# Refining a nanobody against a YdhG-like domain protein

The target is a YdhG-like domain-containing protein from the Parcubacteria group, and the sequence shown may be one domain of it.

Target sequence: MIKTDIHLDELTEKSELLKRLHEVVLSAHPKIEHRLFPIYIVYSLGEQTVALIYYKGKLVKEGGLYIGLHLNEPPKNKKFVSAADIKYLGITHGAHVKNVGQLTPQALDTIRAIGRI

Starting nanobody (VHH): QVQLVESGGGLVRTGGSLRLSCAASGSILKASIVKWYRQAPGLQREWIATIYNPGRIDYASSVEGRFTGSRENEETVYLYLNNLEPEDTAVYYCEVFSLDTGRDYWGQGTQVTVSS

Predicted starting complex, target first:
Amino acid sequence: MIKTDIHLDELTEKSELLKRLHEVVLSAHPKIEHRLFPIYIVYSLGEQTVALIYYKGKLVKEGGLYIGLHLNEPPKNKKFVSAADIKYLGITHGAHVKNVGQLTPQALDTIRAIGRI
Amino acid sequence: QVQLVESGGGLVRTGGSLRLSCAASGSILKASIVKWYRQAPGLQREWIATIYNPGRIDYASSVEGRFTGSRENEETVYLYLNNLEPEDTAVYYCEVFSLDTGRDYWGQGTQVTVSS
Repeated sequence: MIKTDIHLDELTEKSELLKRLHEVVLSAHPKIEHRLFPIYIVYSLGEQTVALIYYKGKLVKEGGLYIGLHLNEPPKNKKFVSAADIKYLGITHGAHVKNVGQLTPQALDTIRAIGRI
Repeated sequence: QVQLVESGGGLVRTGGSLRLSCAASGSILKASIVKWYRQAPGLQREWIATIYNPGRIDYASSVEGRFTGSRENEETVYLYLNNLEPEDTAVYYCEVFSLDTGRDYWGQGTQVTVSS
């Protein structure tokens, strides 16, 4: 049998980091919706893209994940830098995340800020 | 030291109901992601539900419609188990990921036994 679709459950079962990061994004606001694409997950509040997670492709070729955020103010956590180079409408800042230990309280606060619109 | 305690298990007949509690000292439940798991003897731990902060709840298909999660205050999260069947017999655990500390906490589990 051939599986032709990518399922989020399969991705999160194989990657504890992706599973945790996905859960943290969803915890920023109860109305956040998500859609899975071949190399990233897009998160939205209504029509506004508020986050994305690259789990595959060139941006994460060295391993780990890249999380992009829609932030209305510059983040205080300096690991989140300008995301202008990824050229994704609505995404202002981002960071590479290699392991769950990098989800410090300050990083978690930064990610959760996407829910403060 | 933070303490996380499951309670509310017990022996019930098929078709019965129980309410499980996941309670914590300190404030770890205030901003948290709470997951319920169960483990029957000789089997792997099975994910049942994720109670997000705030409000969102996801369920495993095996329990959807019968089990309901609830976050009723800052100190306790509940799992309501309805229409129980013998296959639901297991030790039930909660896991708390604190969004304030970035750490995971586990409880000791509470036994649920469903008789014919």

Residues are numbered sequentially along each chain, not by an antibody scheme. The site centres on a target helix carrying charged E16, K19, R20 and E23, followed by V24, L26 and S27. It extends into the loop from H29 to I32 and a neighbouring stretch from L103 to R112.

In the starting nanobody, CDR1 residues I33 and K35 meet the helix around target E23. In CDR2, Y52 rests on the helix while P54 and R56 reach the loop. In CDR3, E95, F97 and D104 gather around target R20, and L99 lies against target V24 and R112.

All structures and effects described here come from computer models, and none has been checked in the laboratory. Each design is compared with its parent, the best design so far, and every substitution is in the binder.

## Design 1: G102A

The CDR3 substitution G102A is predicted to improve binding. Glycine only grazes target L103 and L108, whereas alanine settles against target T104 and P105. The added methyl group probably supplies a little nonpolar contact and may also make the loop less flexible. A102 is carried forward.

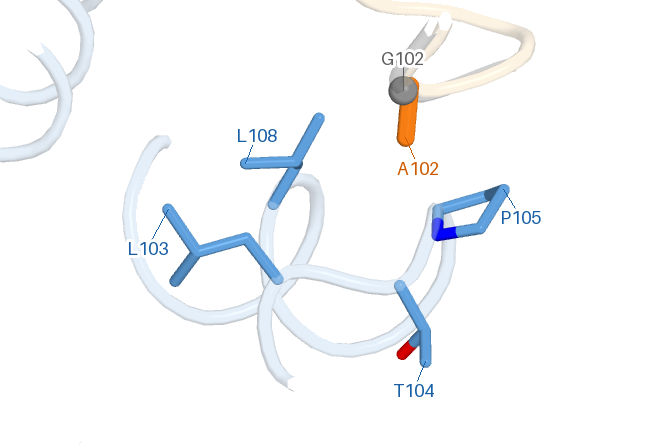
G102A near target L103, T104, P105 and L108, with the old side chain in gray, the new one in orange and target residues in blue. The close-ups each come from a single predicted structure, whose polar contacts are dashed; the text follows the consensus of the predictions, so the two can differ.

## Design 2: P54N and D58E

With P54N and D58E in CDR2, predicted affinity is higher. N54 keeps proline's contact with target P30 and adds hydrogen bonds to the backbone of target L26 and S27. E58 reaches target I2, where the shorter aspartate has no stable partner.

The pose also shifts: binder R56 gains a hydrogen bond to the target's P30 backbone, and binder I33 leaves target V24. An amide plausibly suits the exposed backbone at a helix end, but neither substitution is tested alone. Both are kept.

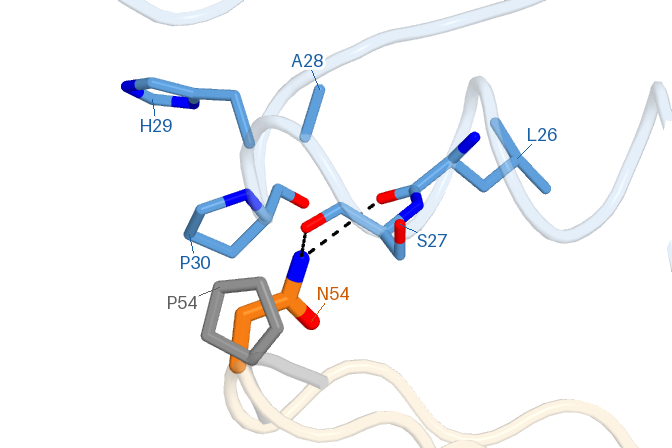
P54N beside target residues L26 to P30.

## Design 3: N54P and E58S

The design carrying N54P and E58S underperforms in silico. Proline touches target H29 and P30 but cannot donate asparagine's hydrogen bonds. S58 loses the contact with target I2, and binder K35 no longer packs against target E23. The result supports the value of N54 and E58 as a pair, and the parent retains them.

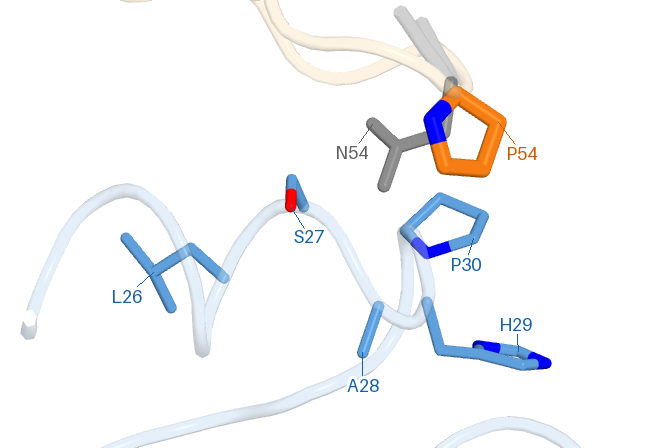
N54P with target L26, S27, H29 and P30.

## Design 4: Y52Q and R56T

Together, Y52Q and R56T are predicted to impair binding severely. In the parent, Y52 lies across target E23, L26 and S27, while R56 rests on target L26 and hydrogen-bonds to the backbone of P30 and I32. The variant cannot be placed reliably, so its contacts are unknown. Losing the broad ring, arginine's reach or both could be responsible, and the design is dropped.

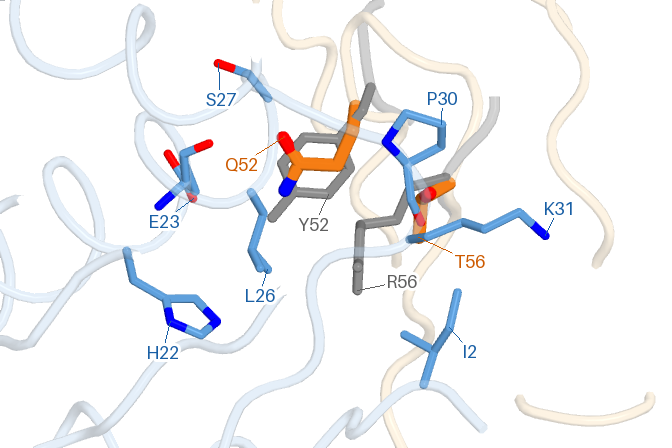
Y52Q and R56T laid onto the parent's pose, near target E23, L26, S27 and P30.

## Design 5: Y52H and F97Y

The predicted effect of Y52H with F97Y is strongly negative, and no dependable binding geometry emerges. Histidine offers the target helix a smaller, more polar ring than tyrosine. F97Y adds a hydroxyl to a ring that, in the parent, sits against target R20 and L108. Either change could disturb packing, and neither is kept.

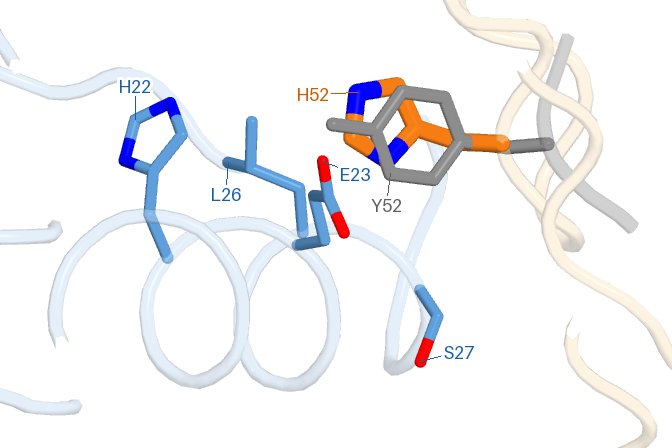
Y52H overlaid on the parent's pose, beside target H22, E23, L26 and S27.

## Design 6: Y52F and N54S

Predicted affinity is much lower with Y52F and N54S, and the complex is too uncertain to interpret. Phenylalanine preserves the ring at position 52 but lacks the hydroxyl. Serine may be too short to reproduce asparagine's bonds to the backbone of target L26 and S27. Even conservative changes can be costly in combination, and the parent stays.

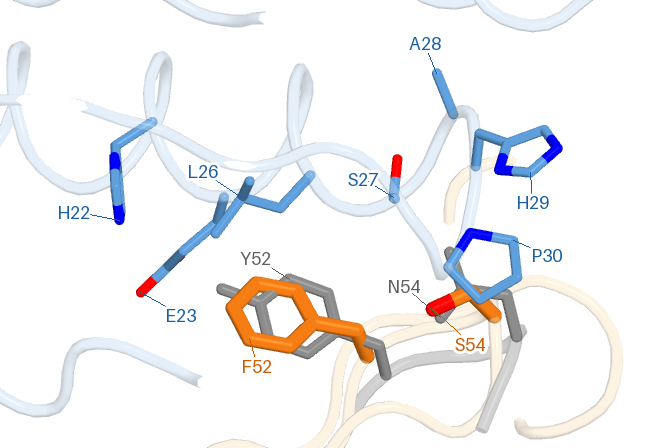
Y52F and N54S placed on the parent's pose, near target E23, L26, S27 and P30.

## Design 7: F97M

On its own, F97M is predicted to impair binding. Methionine still touches target R20 but loses target L108, and the salt bridge from binder E95 to R20 disappears. The flat phenyl ring may both span these target residues and hold the arginine in place for its acidic partner, which a flexible chain would do less well. F97 is retained.

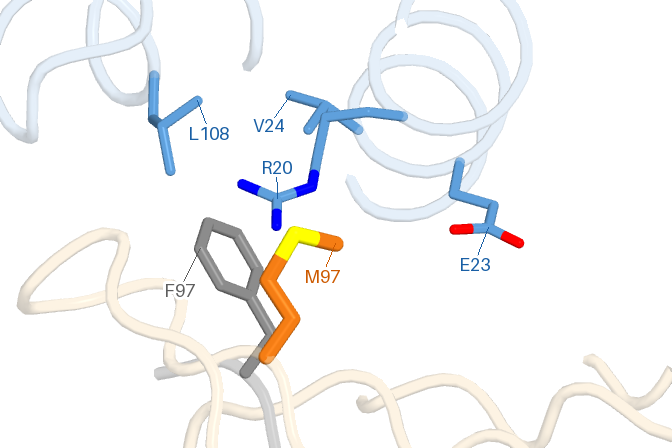
F97M among target R20, E23, V24 and L108.

## Design 8: R56N and E58D

A design with R56N and E58D underperforms by a wide margin in silico. N56 contacts target P30 and bonds to its backbone, but loses arginine's hold on target L26 and I32. D58 gives up target I2 and merely brushes K3, while binder N54 loses its bond to target S27. Both new side chains are shorter, suggesting that reach matters here. Neither is adopted.

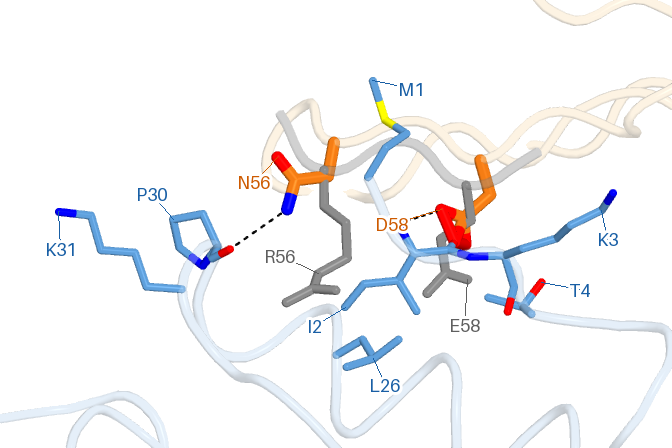
R56N and E58D with target I2, K3, L26 and P30.

## Design 9: N54F and F97Q

Combining N54F with F97Q has a large negative predicted effect. F54 lies along target S27 to P30 but forfeits the backbone hydrogen bonds, and Q97 keeps target R20 while losing L108. Elsewhere, binder T50 and N53 gain hydrogen bonds to target E23 and the S27 backbone, respectively. These new contacts apparently cannot replace the lost ones, so the parent is unchanged.

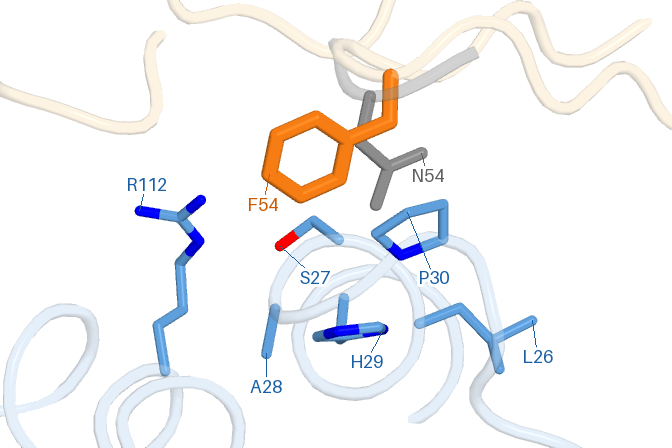
N54F alongside target S27, A28, H29 and P30.

## Design 10: K35R and R103K

With K35R and R103K, the nanobody outperforms its parent in silico. R35 keeps lysine's salt bridge to target E23, adds one to E16 and packs against K19, although it sits near the positive charges of target K19 and R20. Binder W47, in the framework, now touches target K19, and binder T50 packs against and hydrogen-bonds to target E23.

Arginine's longer, broader side chain seems suited to spanning the glutamates. Binder position 103 has no persistent target contact before or after, so K35R is the likelier cause, though it is not isolated. Both substitutions are carried forward.

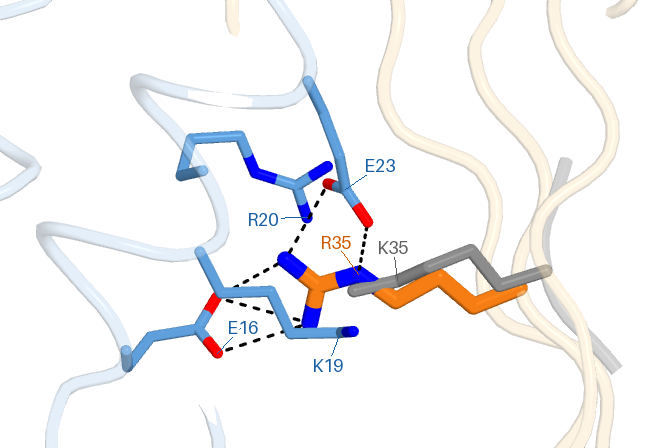
K35R facing target E16, K19, R20 and E23.

## Design 11: Y52K and T101Y

Introducing Y52K and T101Y makes predicted affinity far lower, with no trustworthy placement on the target. Lysine puts a flexible, charged chain where a ring covers target E23, L26 and S27. T101 only skims target P105 in the parent, but a bulky tyrosine there might crowd the interface or reshape CDR3. The pair is discarded.

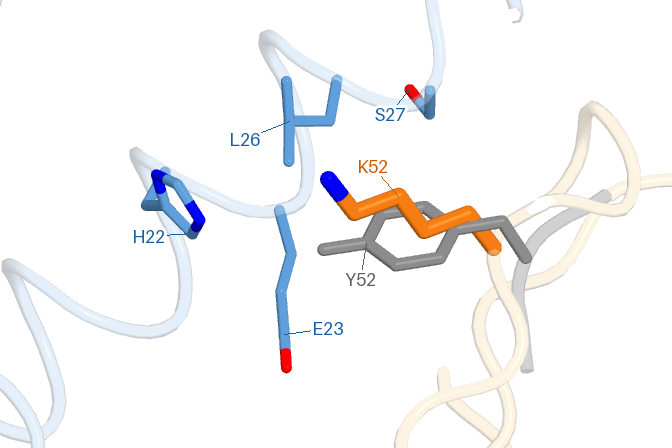
Y52K superimposed on the parent's pose, near target E23, L26 and S27.

## Design 12: I33L and R56K

I33L and R56K are predicted to impair binding greatly, and the model finds no convincing complex. Leucine moves the branch point of a side chain that fits against target E23 and S27. Lysine keeps the positive charge at position 56 but lacks the branched guanidinium group suited to bonding with the target's P30 and I32 backbone. Preserving hydrophobicity and charge seems insufficient, and the parent stands.

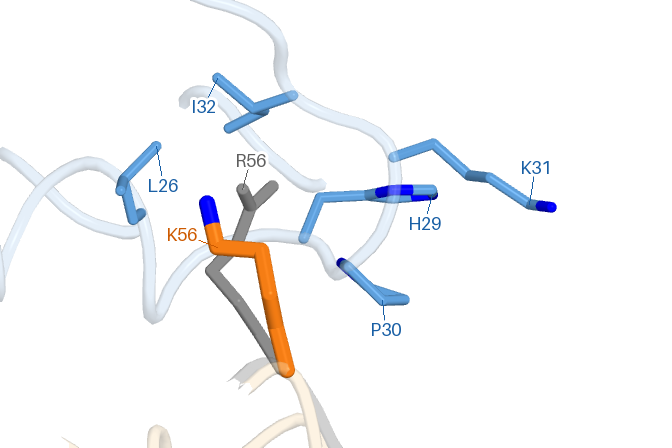
R56K laid onto the parent's pose, by target L26, P30 and I32.

## Design 13: N53G and L99F

For N53G with L99F, the predicted effect is sharply negative. F99 keeps leucine's contacts with target S27 and R112 and adds V24 and L108, while binder I33 loses target S27. G53 gives up only faint contacts with target S27 and R112. The contacts do not explain so large a drop, though glycine might loosen CDR2 or the ring might crowd its neighbours. Neither change is kept.

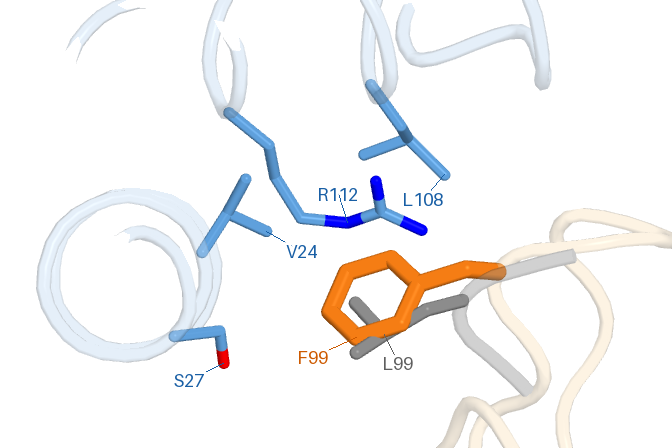
L99F among target V24, S27, L108 and R112.

## Design 14: R35F and R56W

The R35F and R56W design underperforms heavily in silico, and its position on the target is unresolved. Phenylalanine cannot form the salt bridges to target E16 and E23. Tryptophan is rigid and unlikely to match arginine's hydrogen bonds to the target loop. Aromatic bulk appears a poor exchange for these polar interactions, and both arginines remain.

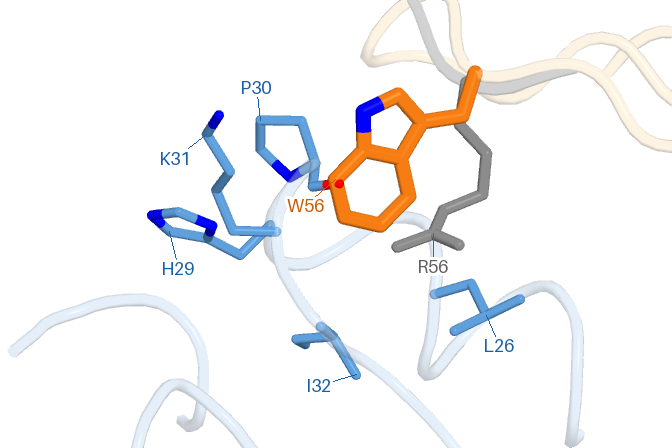
R56W overlaid on the parent's pose, with target L26 and H29 to I32.

## Design 15: I33M and Y52F

Predicted affinity is again much lower when I33M accompanies Y52F, and no reliable pose results. In the parent, I33 and Y52 both press on target E23 and S27, so the changes affect a shared patch. Y52F also appears in design 6, hinting that the hydroxyl matters, but the parent's contacts show no target hydrogen bond for it, and each design has a second substitution. The parent is kept.

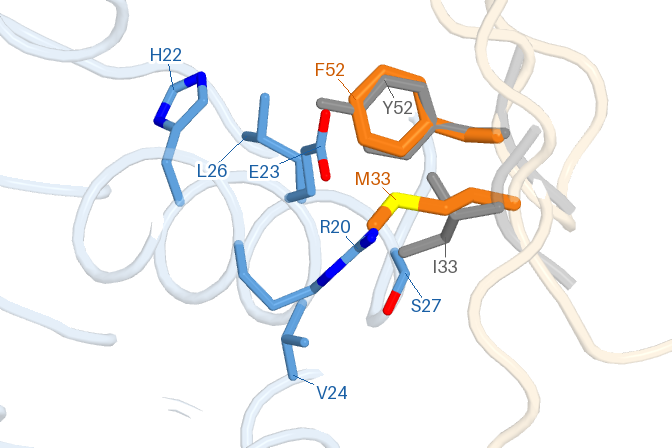
Y52F and I33M placed on the parent's pose, near target E23, V24, L26 and S27.

## Design 16: R56M and E95D

Pairing R56M with E95D is predicted to impair binding substantially, leaving the variant's contacts undetermined. Methionine could still cover target L26, but its side chain cannot donate hydrogen bonds to the loop. Aspartate keeps the charge of binder E95 yet may fall short of target R20. The two effects cannot be separated, and the design is set aside.

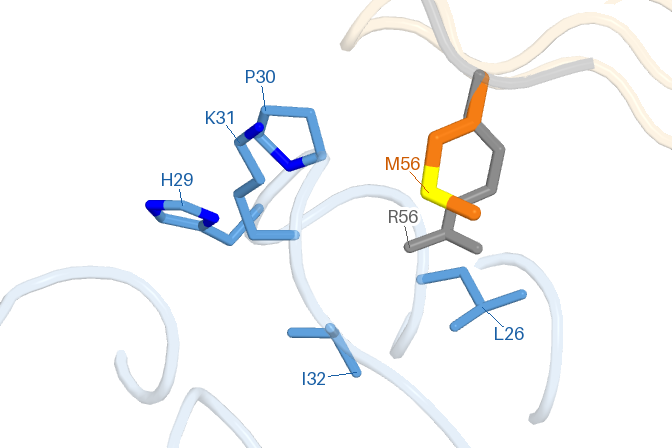
R56M superimposed on the parent's pose, beside target L26, P30 and I32.

## Design 17: F97Y

F97Y alone has a strongly negative predicted effect, and the nanobody no longer takes up a well-defined pose. The only addition is a hydroxyl on the ring that meets target R20 and L108. It probably lacks room or a hydrogen-bond partner near the leucine. This substitution could account for design 5, although that does not clear Y52H. F97 stays.

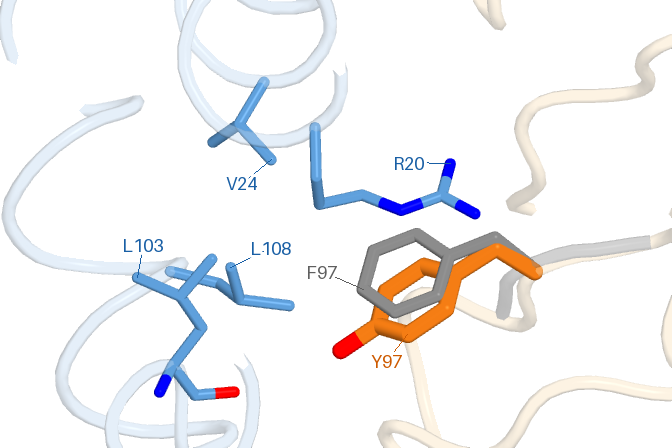
F97Y laid onto the parent's pose, among target R20, V24, L103 and L108.

## Design 18: R35H and R56D

With R35H and R56D, predicted affinity is far lower, and the binding geometry is uncertain. Histidine is shorter than arginine and mostly neutral, so it is unlikely to bridge target E16 and E23. Aspartate cannot donate hydrogen bonds to the backbone carbonyls of the target loop. Neither substitution is carried forward.

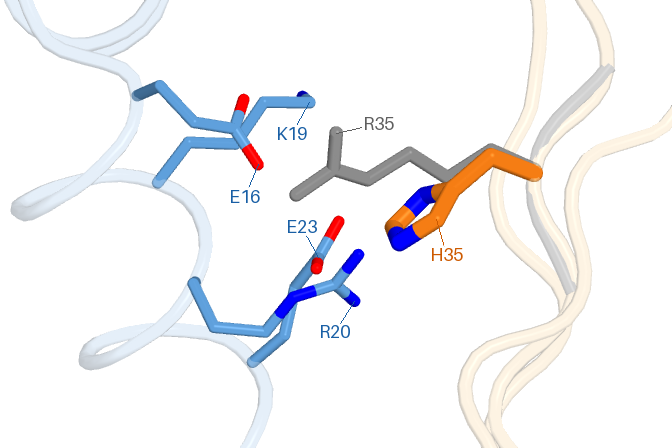
R35H overlaid on the parent's pose, facing target E16, K19, R20 and E23.

## The resulting nanobody

Design 10 is the best overall. It carries K35R, P54N, D58E, G102A and R103K, far outperforms the starting nanobody in silico, and has a confidently predicted interface.

Final sequence: QVQLVESGGGLVRTGGSLRLSCAASGSILKASIVRWYRQAPGLQREWIATIYNNGRIEYASSVEGRFTGSRENEETVYLYLNNLEPEDTAVYYCEVFSLDTAKDYWGQGTQVTVSS

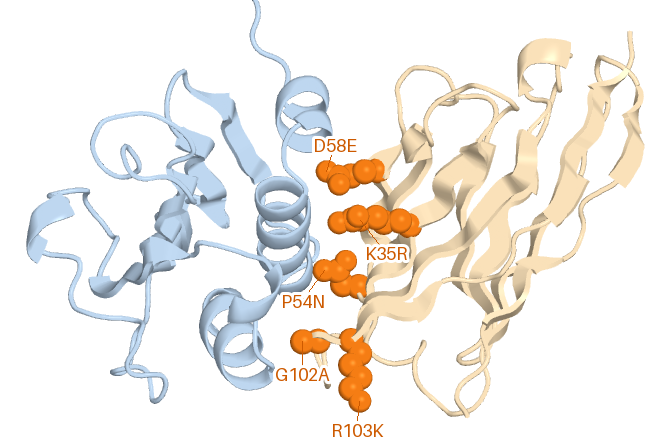
The final complex, with the target in pale blue, the binder in pale orange and side chains that differ from the start as orange spheres.

## What this target wants from a binder

Along the charged part of the helix, the predictions favor complementary charges. Binder R35 spans target E16 and E23, flanked by binder W47 and T50, while binder E95 and D104 pair with target R20.

At the helix end and the following loop, they favor hydrogen-bond donors that reach the target backbone, namely binder N54 and R56. Nearby, binder I33 and Y52 cover the helix, and E58 hydrogen-bonds to target H22 in the final model. Every design that replaces Y52 or R56 fares far worse in silico, although neither is ever changed alone.

In CDR3, the predictions favor closely fitting nonpolar groups. Single substitutions give the clearest evidence here, supporting phenylalanine at 97 against target R20 and L108, and alanine over glycine at 102 against target T104 and P105.

The predictions argue against a hydroxyl or a flexible chain at binder position 97. Less directly, they argue against shortening the charged side chains, removing the donors at 54 and 56, or combining glycine at 53 with a larger residue at 99. On this surface, neither extra contacts nor a chemically similar replacement ensures that predicted affinity is preserved.